# Substitutions in a minibinder against a Burkholderia HK97 gp10 family protein

The target was an HK97 gp10 family phage protein from Burkholderia. Its site combined helical surfaces, adjoining loops and a region of strands, and the binder was a three-helix design of 76 residues.

Target sequence: MIFESKITGDQAVMAHFRAMPDKLRDALRNAIYDDLIKLQRHVVTEKLSSQVLRRKTGTLAASITPYMEFGNPNEIVGVLGANTPYARILEYGGTIAHPGGTAYLIDHGVSTFISNKAAAALAQRLPRTKPHAIPIPEHSYLRSSLADMRQTILDDLQRAAARAMKG

Starting binder: DLDRNLPDLPEEIKEFMREGMLRNERILARMDESPEARREAIEELADIFVDEFAGDMSPAERERMRQAAIELLERD

Backbone model:
């Protein structure tokens, strides 16, 4: 059995095997899907809990979706994906280029950013930032969840195979 | 479906997540409707991004993050 993860904003649980009884294949498919559900719960409750507990919009948490891929009879692939457009930058981290132009005031040596609406309302010229990069920290909500549950998933699959093979 | 997949979650959390699922589906559908609908969807996604991941920042930092998120989303 081979377990892999894909780095595309999704995490996949895959098992590769050759020439097996349909009973064993069905048992492994069911076990993989059951483990995707456990993994989904883990992502939502352990990695994205501040969004859920603080009653934020919860859009990223709600986008975490388990599904099975089909097409290759020698391979069973389960995927846990996140389908918001910003899922990838939050998983891996990175930088976002900001073109600059954010108005600010300096008061007692402290810079305070001013919204474009507020800057327009002040009816005065304000200094504006230069182009710059904004760092986004790595949140690793998918990869770290898979790492946390890797042994549980392996144990679940081994038990499902043993039960299906009766030995 | 949250009831089938996550039966152990509190009902209030499931309802909150259902609202998020519908919002996400609506926003993604608008990305393909028209240039105006796409622009509005991108601004809404930027608001969501800031709310979920920059909520502890000052109002001015949140606005800076919002503009950066819009730029990220418009380029893709």
């Amino acid at each position: 059995m081979i377990f892999e993860s894909k780095i595309t904003g999704d995490q996949a649980v895959m098992a590769h095997f050759r020439a097996m009884p349909d009973k064993l294949r069905d048992a492994l498919r069911n076990a993989i899907y059951d483990d995707l559900i456990k993994l989904q719960r883990h992502v939502v409750t352990e990695k994205l809990s501040s969004q859920v507990l603080r009653r934020k919009t919860g859009t990223l948490a709600a986008s975490i979706t388990p599904y099975m891929e089909f097409g290759n009879p020698n391979e069973i692939v389960g995927v846990l994906g996140a389908n918001t457009p910003y899922a990838r930058i939050l998983e891996y981290g990175g930088t976002i280029a900001h073109p600059g132009g954010t108005a600010y005031l300096i008061d007692h040596g402290v810079s305070t950013f001013i919204s474009n609406k507020a800057a327009a309302a002040l009816a005065q010229r304000l200094p504006r930032t230069k182009p710059h990069a904004i760092p986004i920290p790595e949140h690793s909500y998918l990869r770290s969840s898979l790492a946390d549950m890797r042994q549980t998933i392996l144990d679940d699959l081994q038990r499902a195979a043993a039960r299906a093979m009766k030995g | 479906d949250l009831d089938r997949n996550l039966p152990d979650l509190p009902e209030e959390i499931k309802e909150f997540m259902r609202e998020g699922m519908l919002r996400n589906e609506r926003i993604l559908a608008r990305m393909d409707e028209s240039p105006e609908a796409r622009r509005e969807a991108i601004e809404e996604l930027a608001d969501i991004f800031v709310d979920e991941f920059a909520g502890d920042m000052s109002p001015a930092e949140r606005e800076r993050m919002r503009q950066a998120a819009i730029e990220l989303l418009e380029r893709d």

In the starting model, binder helices 1 and 2 flanked the target's Lys56–Gly58 loop. Helix 2 also lay against target Tyr86 and Leu90, while helix 3 crossed the strands bearing target Ile96, Phe113 and Ile134. All structures and binding outcomes here were computed rather than measured. Each variant was made from, and compared with, the best binder so far, called the parent sequence.

## Variant 1

Binder arginine 23 was changed to tryptophan and glutamate 71 to arginine. Arg23, in helix 1, had grazed target Thr57 and Thr59, while Glu71, in helix 3, had rested on target Pro99. The variant came out far behind in the prediction. It had no reliable docked structure, so the contacts could not say which substitution was responsible.

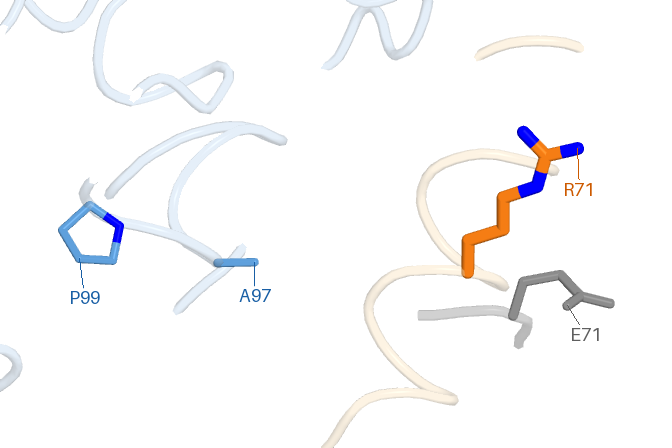
Binder glutamate 71 to arginine near target Ala97 and Pro99, with the old side chain gray, the new one orange and target residues blue. Each close-up shows one of several predicted models, with close polar atoms joined by dashes; a bond that most other predictions lack is treated as absent in the text.

## Variant 2

Binder arginine 23 went to lysine, beside target Thr57 and Thr59, and glutamate 61 to aspartate, where helix 3 met target Phe113. The prediction put this pair far behind, with no dependable placement on the target. Both charges had been preserved, so side-chain length or shape probably mattered at one or both positions.

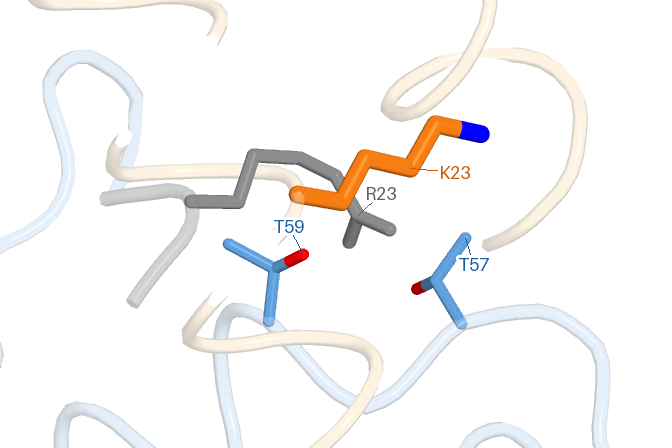
Binder arginine 23 to lysine beside target Thr57 and Thr59.

## Variant 3

The binder substitutions were aspartate 8 to tryptophan and arginine 23 to threonine. Asp8, in a loop, had brushed target Arg41, much as Arg23 had brushed target Thr57 and Thr59. This variant fell far behind in the prediction. Its position on the target was uncertain, and such light original contacts offered little explanation.

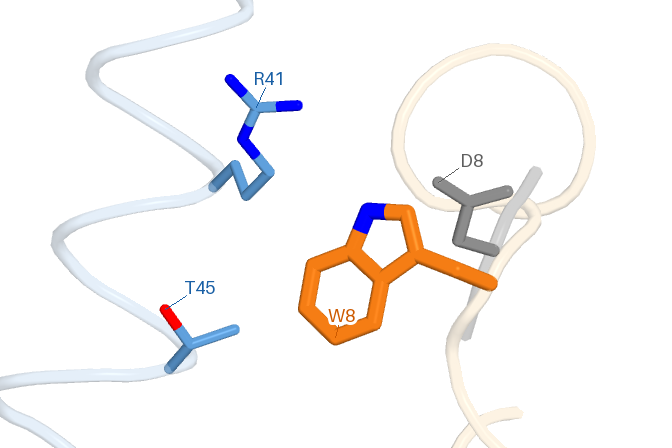
Binder aspartate 8 to tryptophan near target Arg41 and Thr45.

## Variant 4

Binder glycine 20 was changed to tyrosine and glutamate 71 to aspartate. Gly20, in helix 1, had just reached target Thr57, Thr59 and Ala62, and Glu71 had touched target Pro99. The pair came out far behind in the prediction and could not be docked convincingly. A ring may not have fitted where glycine sat, although shortening Glu71 could also have contributed.

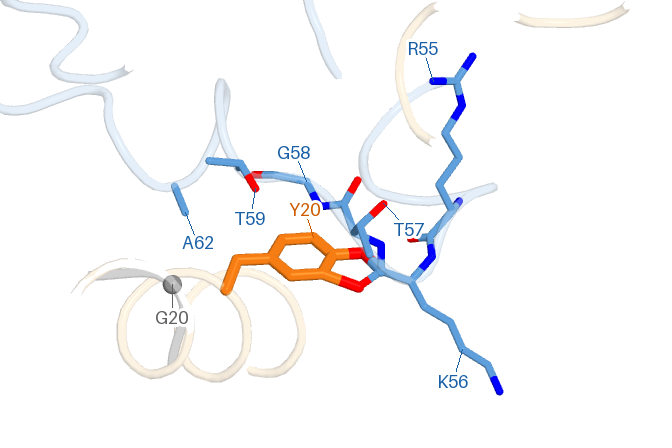
Binder glycine 20 to tyrosine near target Thr57, Gly58, Thr59 and Ala62.

## Variant 5

Binder phenylalanine 16 went to tyrosine and glutamate 52 to arginine. Phe16, in helix 1, had lain along target Arg55 through Gly58. Glu52, in helix 2, had hydrogen-bonded to target Thr57 and Tyr86 and to the backbone of Gly58 and Thr59. The prediction left this variant far behind, without a trustworthy complex. Arginine was the likelier cause, since its side chain donates hydrogen bonds where glutamate accepts them.

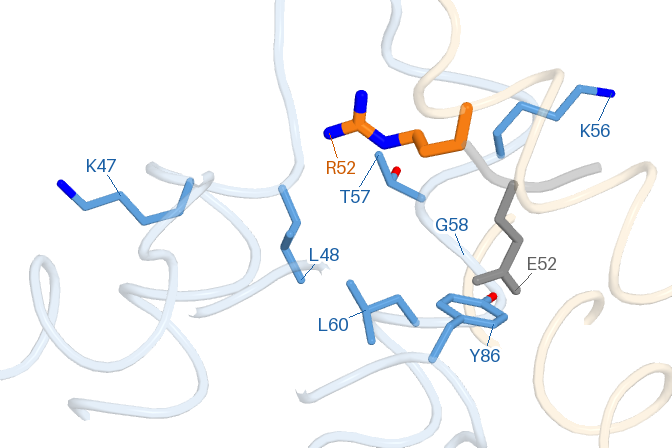
Binder glutamate 52 to arginine near target Thr57, Gly58 and Tyr86.

## Variant 6

The only substitution was binder glutamate 52 to serine, at the position bonded to target Thr57 through Thr59 and Tyr86. It came out far behind in the prediction, and no clear binding mode emerged. This isolated the importance of Glu52: serine was probably too short to bridge the same partners.

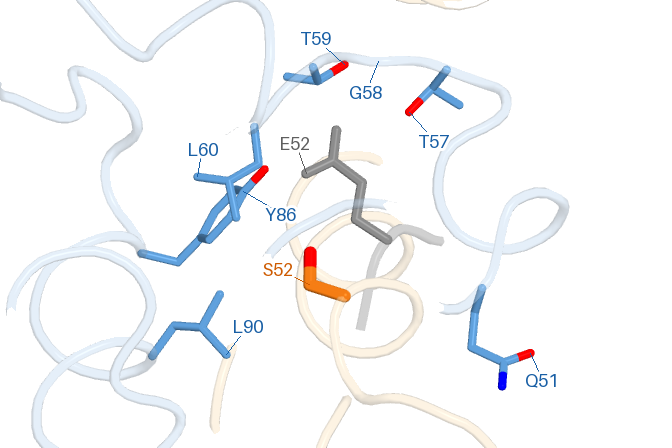
Binder glutamate 52 to serine among target Thr57, Gly58, Thr59 and Tyr86.

## Variant 7

In binder helix 1, phenylalanine 16 was changed to tyrosine and methionine 17 to isoleucine. Phe16 had covered target Arg55 through Gly58, and Met17 had touched target Val44 and Ala62. The variant finished about level in the prediction, and the parent sequence was kept.

Tyr16 shifted to target Val52 and Leu53, while Ile17 retained only target Ala62. Binder Asn24 and Leu28 lost their packing on target Thr59 and Pro85, respectively. Tyrosine thus seemed tolerable, further implicating Arg52 in variant 5.

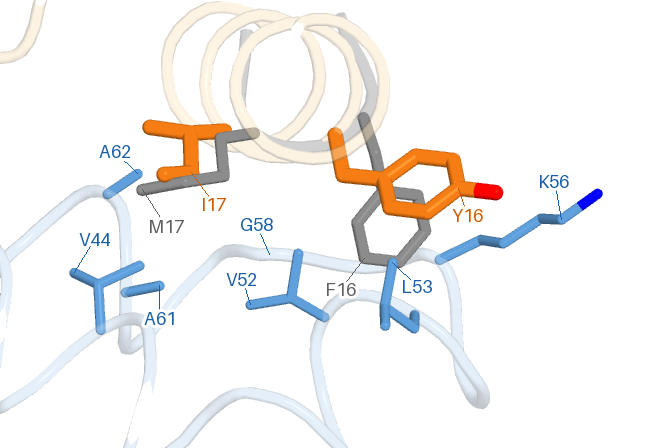
Binder phenylalanine 16 to tyrosine and methionine 17 to isoleucine near target Val44, Val52, Leu53 and Ala62.

## Variant 8

Binder aspartate 8 went to glycine and phenylalanine 16 to tryptophan. The former had skimmed target Arg41, and the latter had followed target Arg55 through Gly58. The pair landed far behind in the prediction, with its docking unresolved. The indole may have crowded the target loop, or glycine may have loosened the binder's own loop.

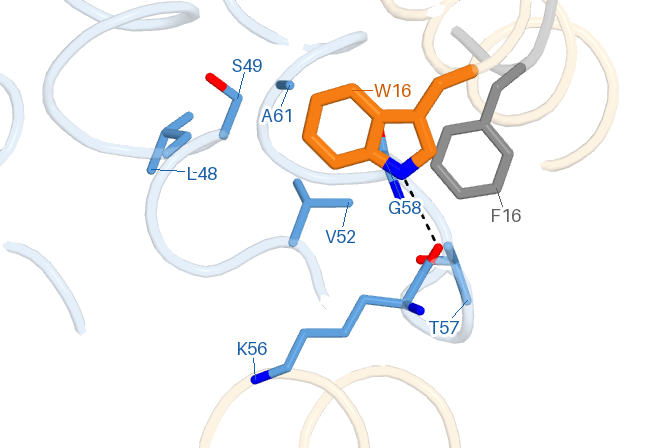
Binder phenylalanine 16 to tryptophan near target Val52, Lys56, Thr57 and Gly58.

## Variant 9

Binder alanine 60, whose methyl group had sat against target Phe113, was changed to glycine. This single helix 3 substitution came out ahead in the prediction and entered the parent sequence.

Gly60 only skimmed target Thr102 and Phe113 through Ser115, but binder Glu63 gained a hydrogen bond to the backbone of target Asn116. Glycine usually costs helix stability, yet removing the methyl may have let this helix settle better against the target.

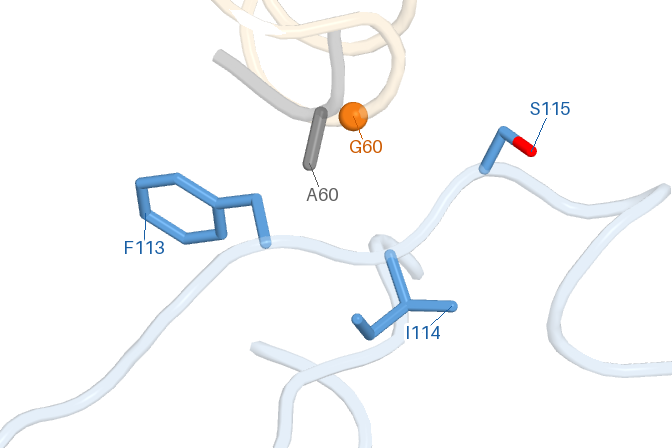
Binder alanine 60 to glycine beside target Phe113, Ile114 and Ser115.

## Variant 10

Binder phenylalanine 16 went to glutamine and aspartate 51 to tryptophan. In the updated parent sequence, Phe16 had only grazed target Val52 and Gly58, and Asp51, in helix 2, had scarcely reached target Lys56 and Thr57. The prediction placed the variant ahead, and both substitutions were carried forward.

Gln16 rested on target Lys56. Trp51 lay against target Arg55 and Thr57 and hydrogen-bonded to the Arg55 backbone. Binder Asn24 moved its hydrogen bond from the backbone of target Asn83 to that of Thr59. The indole, offering a broad face and a donor, plausibly suited this stretch, although neither substitution was tested alone.

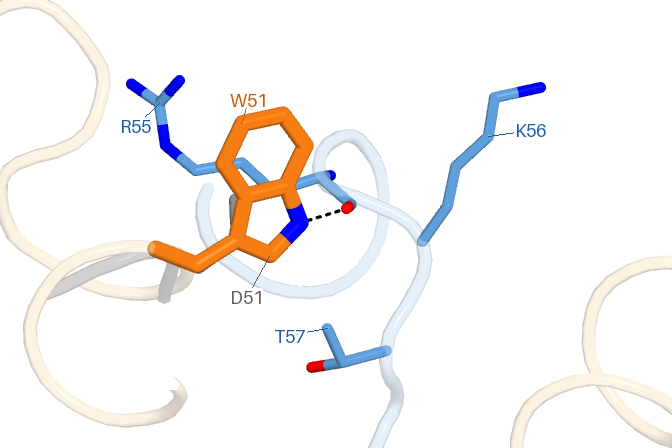
Binder aspartate 51 to tryptophan beside target Arg55, Lys56 and Thr57.

## Variant 11

Binder asparagine 24 was changed to serine in helix 1 and alanine 68 to arginine in helix 3. Asn24 had bonded to the backbone of target Thr59, and Ala68 had touched target Ile96. This pair came out far behind in the prediction.

Ser24 lost the hydrogen bond, while Arg68 still met target Ile96. Binder Glu61 left target Phe113, and binder Glu63 left target Ser115 and Asn116. The bulky arginine may have displaced helix 3, with serine's shorter reach possibly adding to the cost.

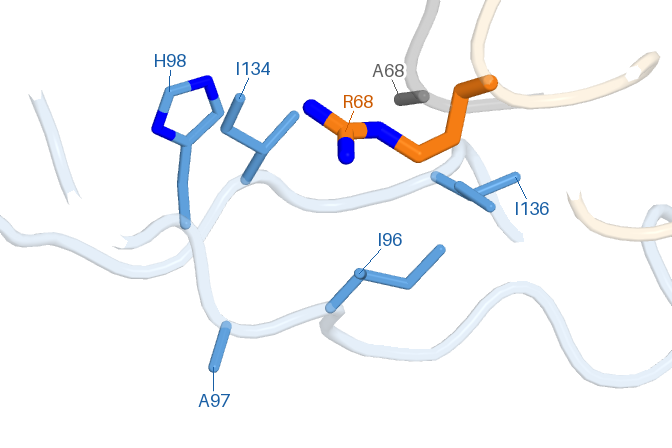
Binder alanine 68 to arginine near target Ile96, His98, Ile134 and Ile136.

## Variant 12

The binder substitutions were glutamate 52 to leucine and arginine 64 to leucine. Glu52 had hydrogen-bonded to target Thr57, Thr59 and Tyr86. The Arg64 side chain, in helix 3, had bonded to target His132 and lain against Thr102, Phe113 and Ile134. The variant fell behind in the prediction.

Both leucines kept much of the packing but lost the side-chain hydrogen bonds, and binder Asp56 lost its salt bridge to target Arg55. Added packing by binder Ile48 and Phe49 apparently did not make up for the polar contacts.

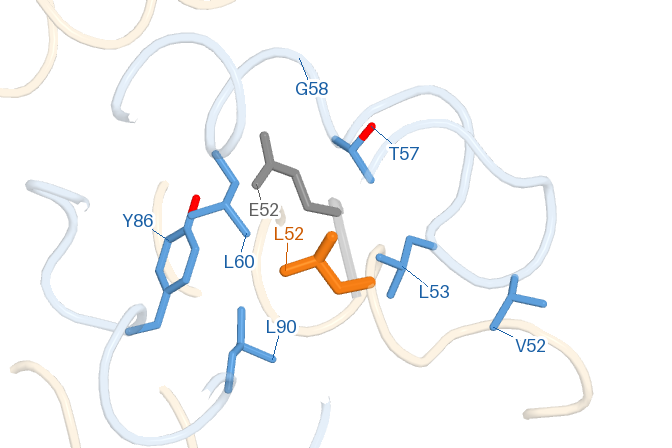
Binder glutamate 52 to leucine near target Thr57, Leu60 and Tyr86.

## Variant 13

Binder phenylalanine 49 went to tyrosine and arginine 64 to glutamate. Phe49, in helix 2, had nestled against target Tyr86 and Leu90, while Arg64 had engaged target His98, Thr102, Phe113, His132 and Ile134. The prediction put the pair far behind.

Tyr49 kept the same partners. Glu64 still bonded to target His132 but lost His98 and Thr102, and binder Met21, Glu61 and Glu63 also shed contacts. Charge reversal may have unsettled helix 3, or the tyrosine hydroxyl may have been costly to bury.

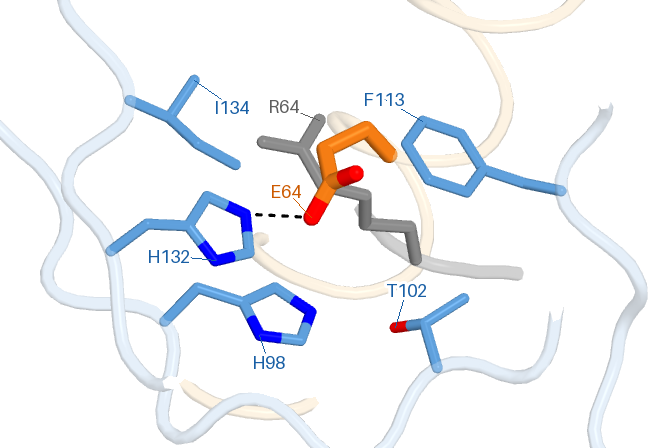
Binder arginine 64 to glutamate among target His98, Thr102, Phe113, His132 and Ile134.

## Variant 14

Binder glutamine 16 was changed to isoleucine and leucine 72 to tyrosine. Gln16 had touched target Lys56, and Leu72, in helix 3, had covered target Ile89 and Ile96. The variant came out ahead in the prediction and became the parent sequence.

Ile16 reached target Val52, Lys56 and Thr57, while Tyr72 kept leucine's partners. Binder Glu12 gained packing on target Leu53 and a salt bridge to Lys56, and binder Asn5 bonded to target Gln40, though binder Met21, Asn24 and Arg64 gave up contacts. Isoleucine may have seated helix 1 better, but its share could not be separated from tyrosine's.

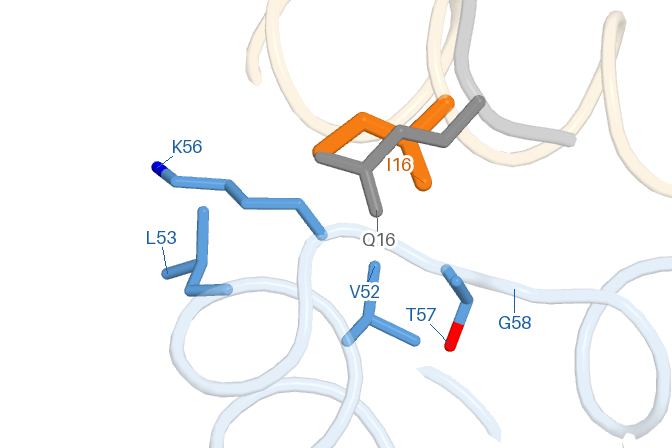
Binder glutamine 16 to isoleucine near target Val52, Leu53, Lys56 and Thr57.

## Variant 15

Binder asparagine 5 went to aspartate and glutamate 61 to isoleucine. Asn5, in the opening loop, had touched target Ile37 and bonded to Gln40, while Glu61 had rested on target Phe113. This pair finished behind in the prediction.

Asp5 merely brushed target Ile37, and Ile61 found no consistent partner. Contacts also shifted along helix 1, where binder Leu28 left target Pro85. The loss of asparagine's amide donor or of glutamate's reach could have accounted for the result.

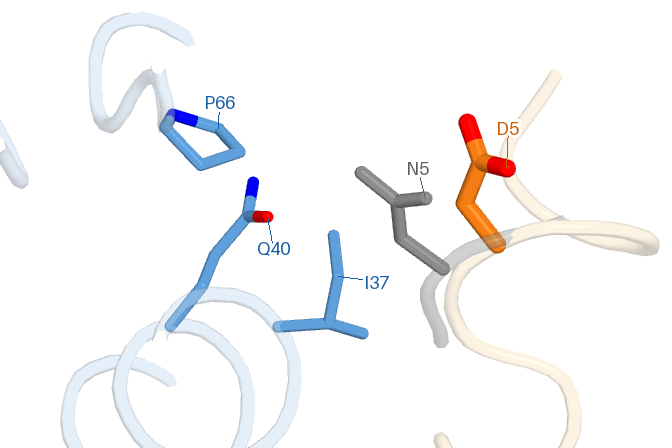
Binder asparagine 5 to aspartate near target Ile37, Gln40 and Pro66.

## What the predictions favored

Variant 14 was the best design and came out far ahead of the starting binder in the prediction. It carried Ile16, Trp51, Gly60 and Tyr72, and its interface was modelled with confidence.

Final binder: DLDRNLPDLPEEIKEIMREGMLRNERILARMDESPEARREAIEELADIFVWEFAGDMSPGERERMRQAAIEYLERD

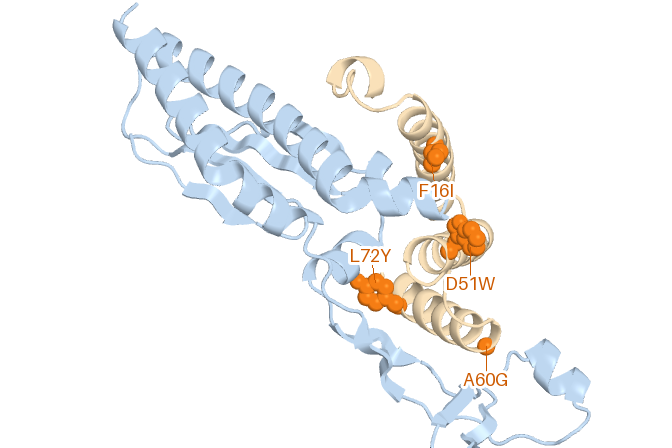
The final complex, with the target pale blue, the binder pale orange and side chains that differ from the start as orange spheres.

The predictions favored a carboxylate at binder position 52, reaching target Thr57, Thr59 and Tyr86. Beside it, binder Phe49 and Phe53 covered target Tyr86 and Leu90. Along helix 3, glycine was preferred to alanine at 60, and the best design kept Arg64 against target Phe113 and His132 and a small Ala68 against target Ile96. The evidence for an indole at binder position 51, a branched hydrophobe at 16 and tyrosine at 72 came only from paired substitutions.

The clearest thing to avoid was replacing binder Glu52. Paired substitutions also argued, less directly, against bulk at binder positions 20 and 68, tryptophan at 16, and replacing Arg23, Glu61, Arg64 or Glu71.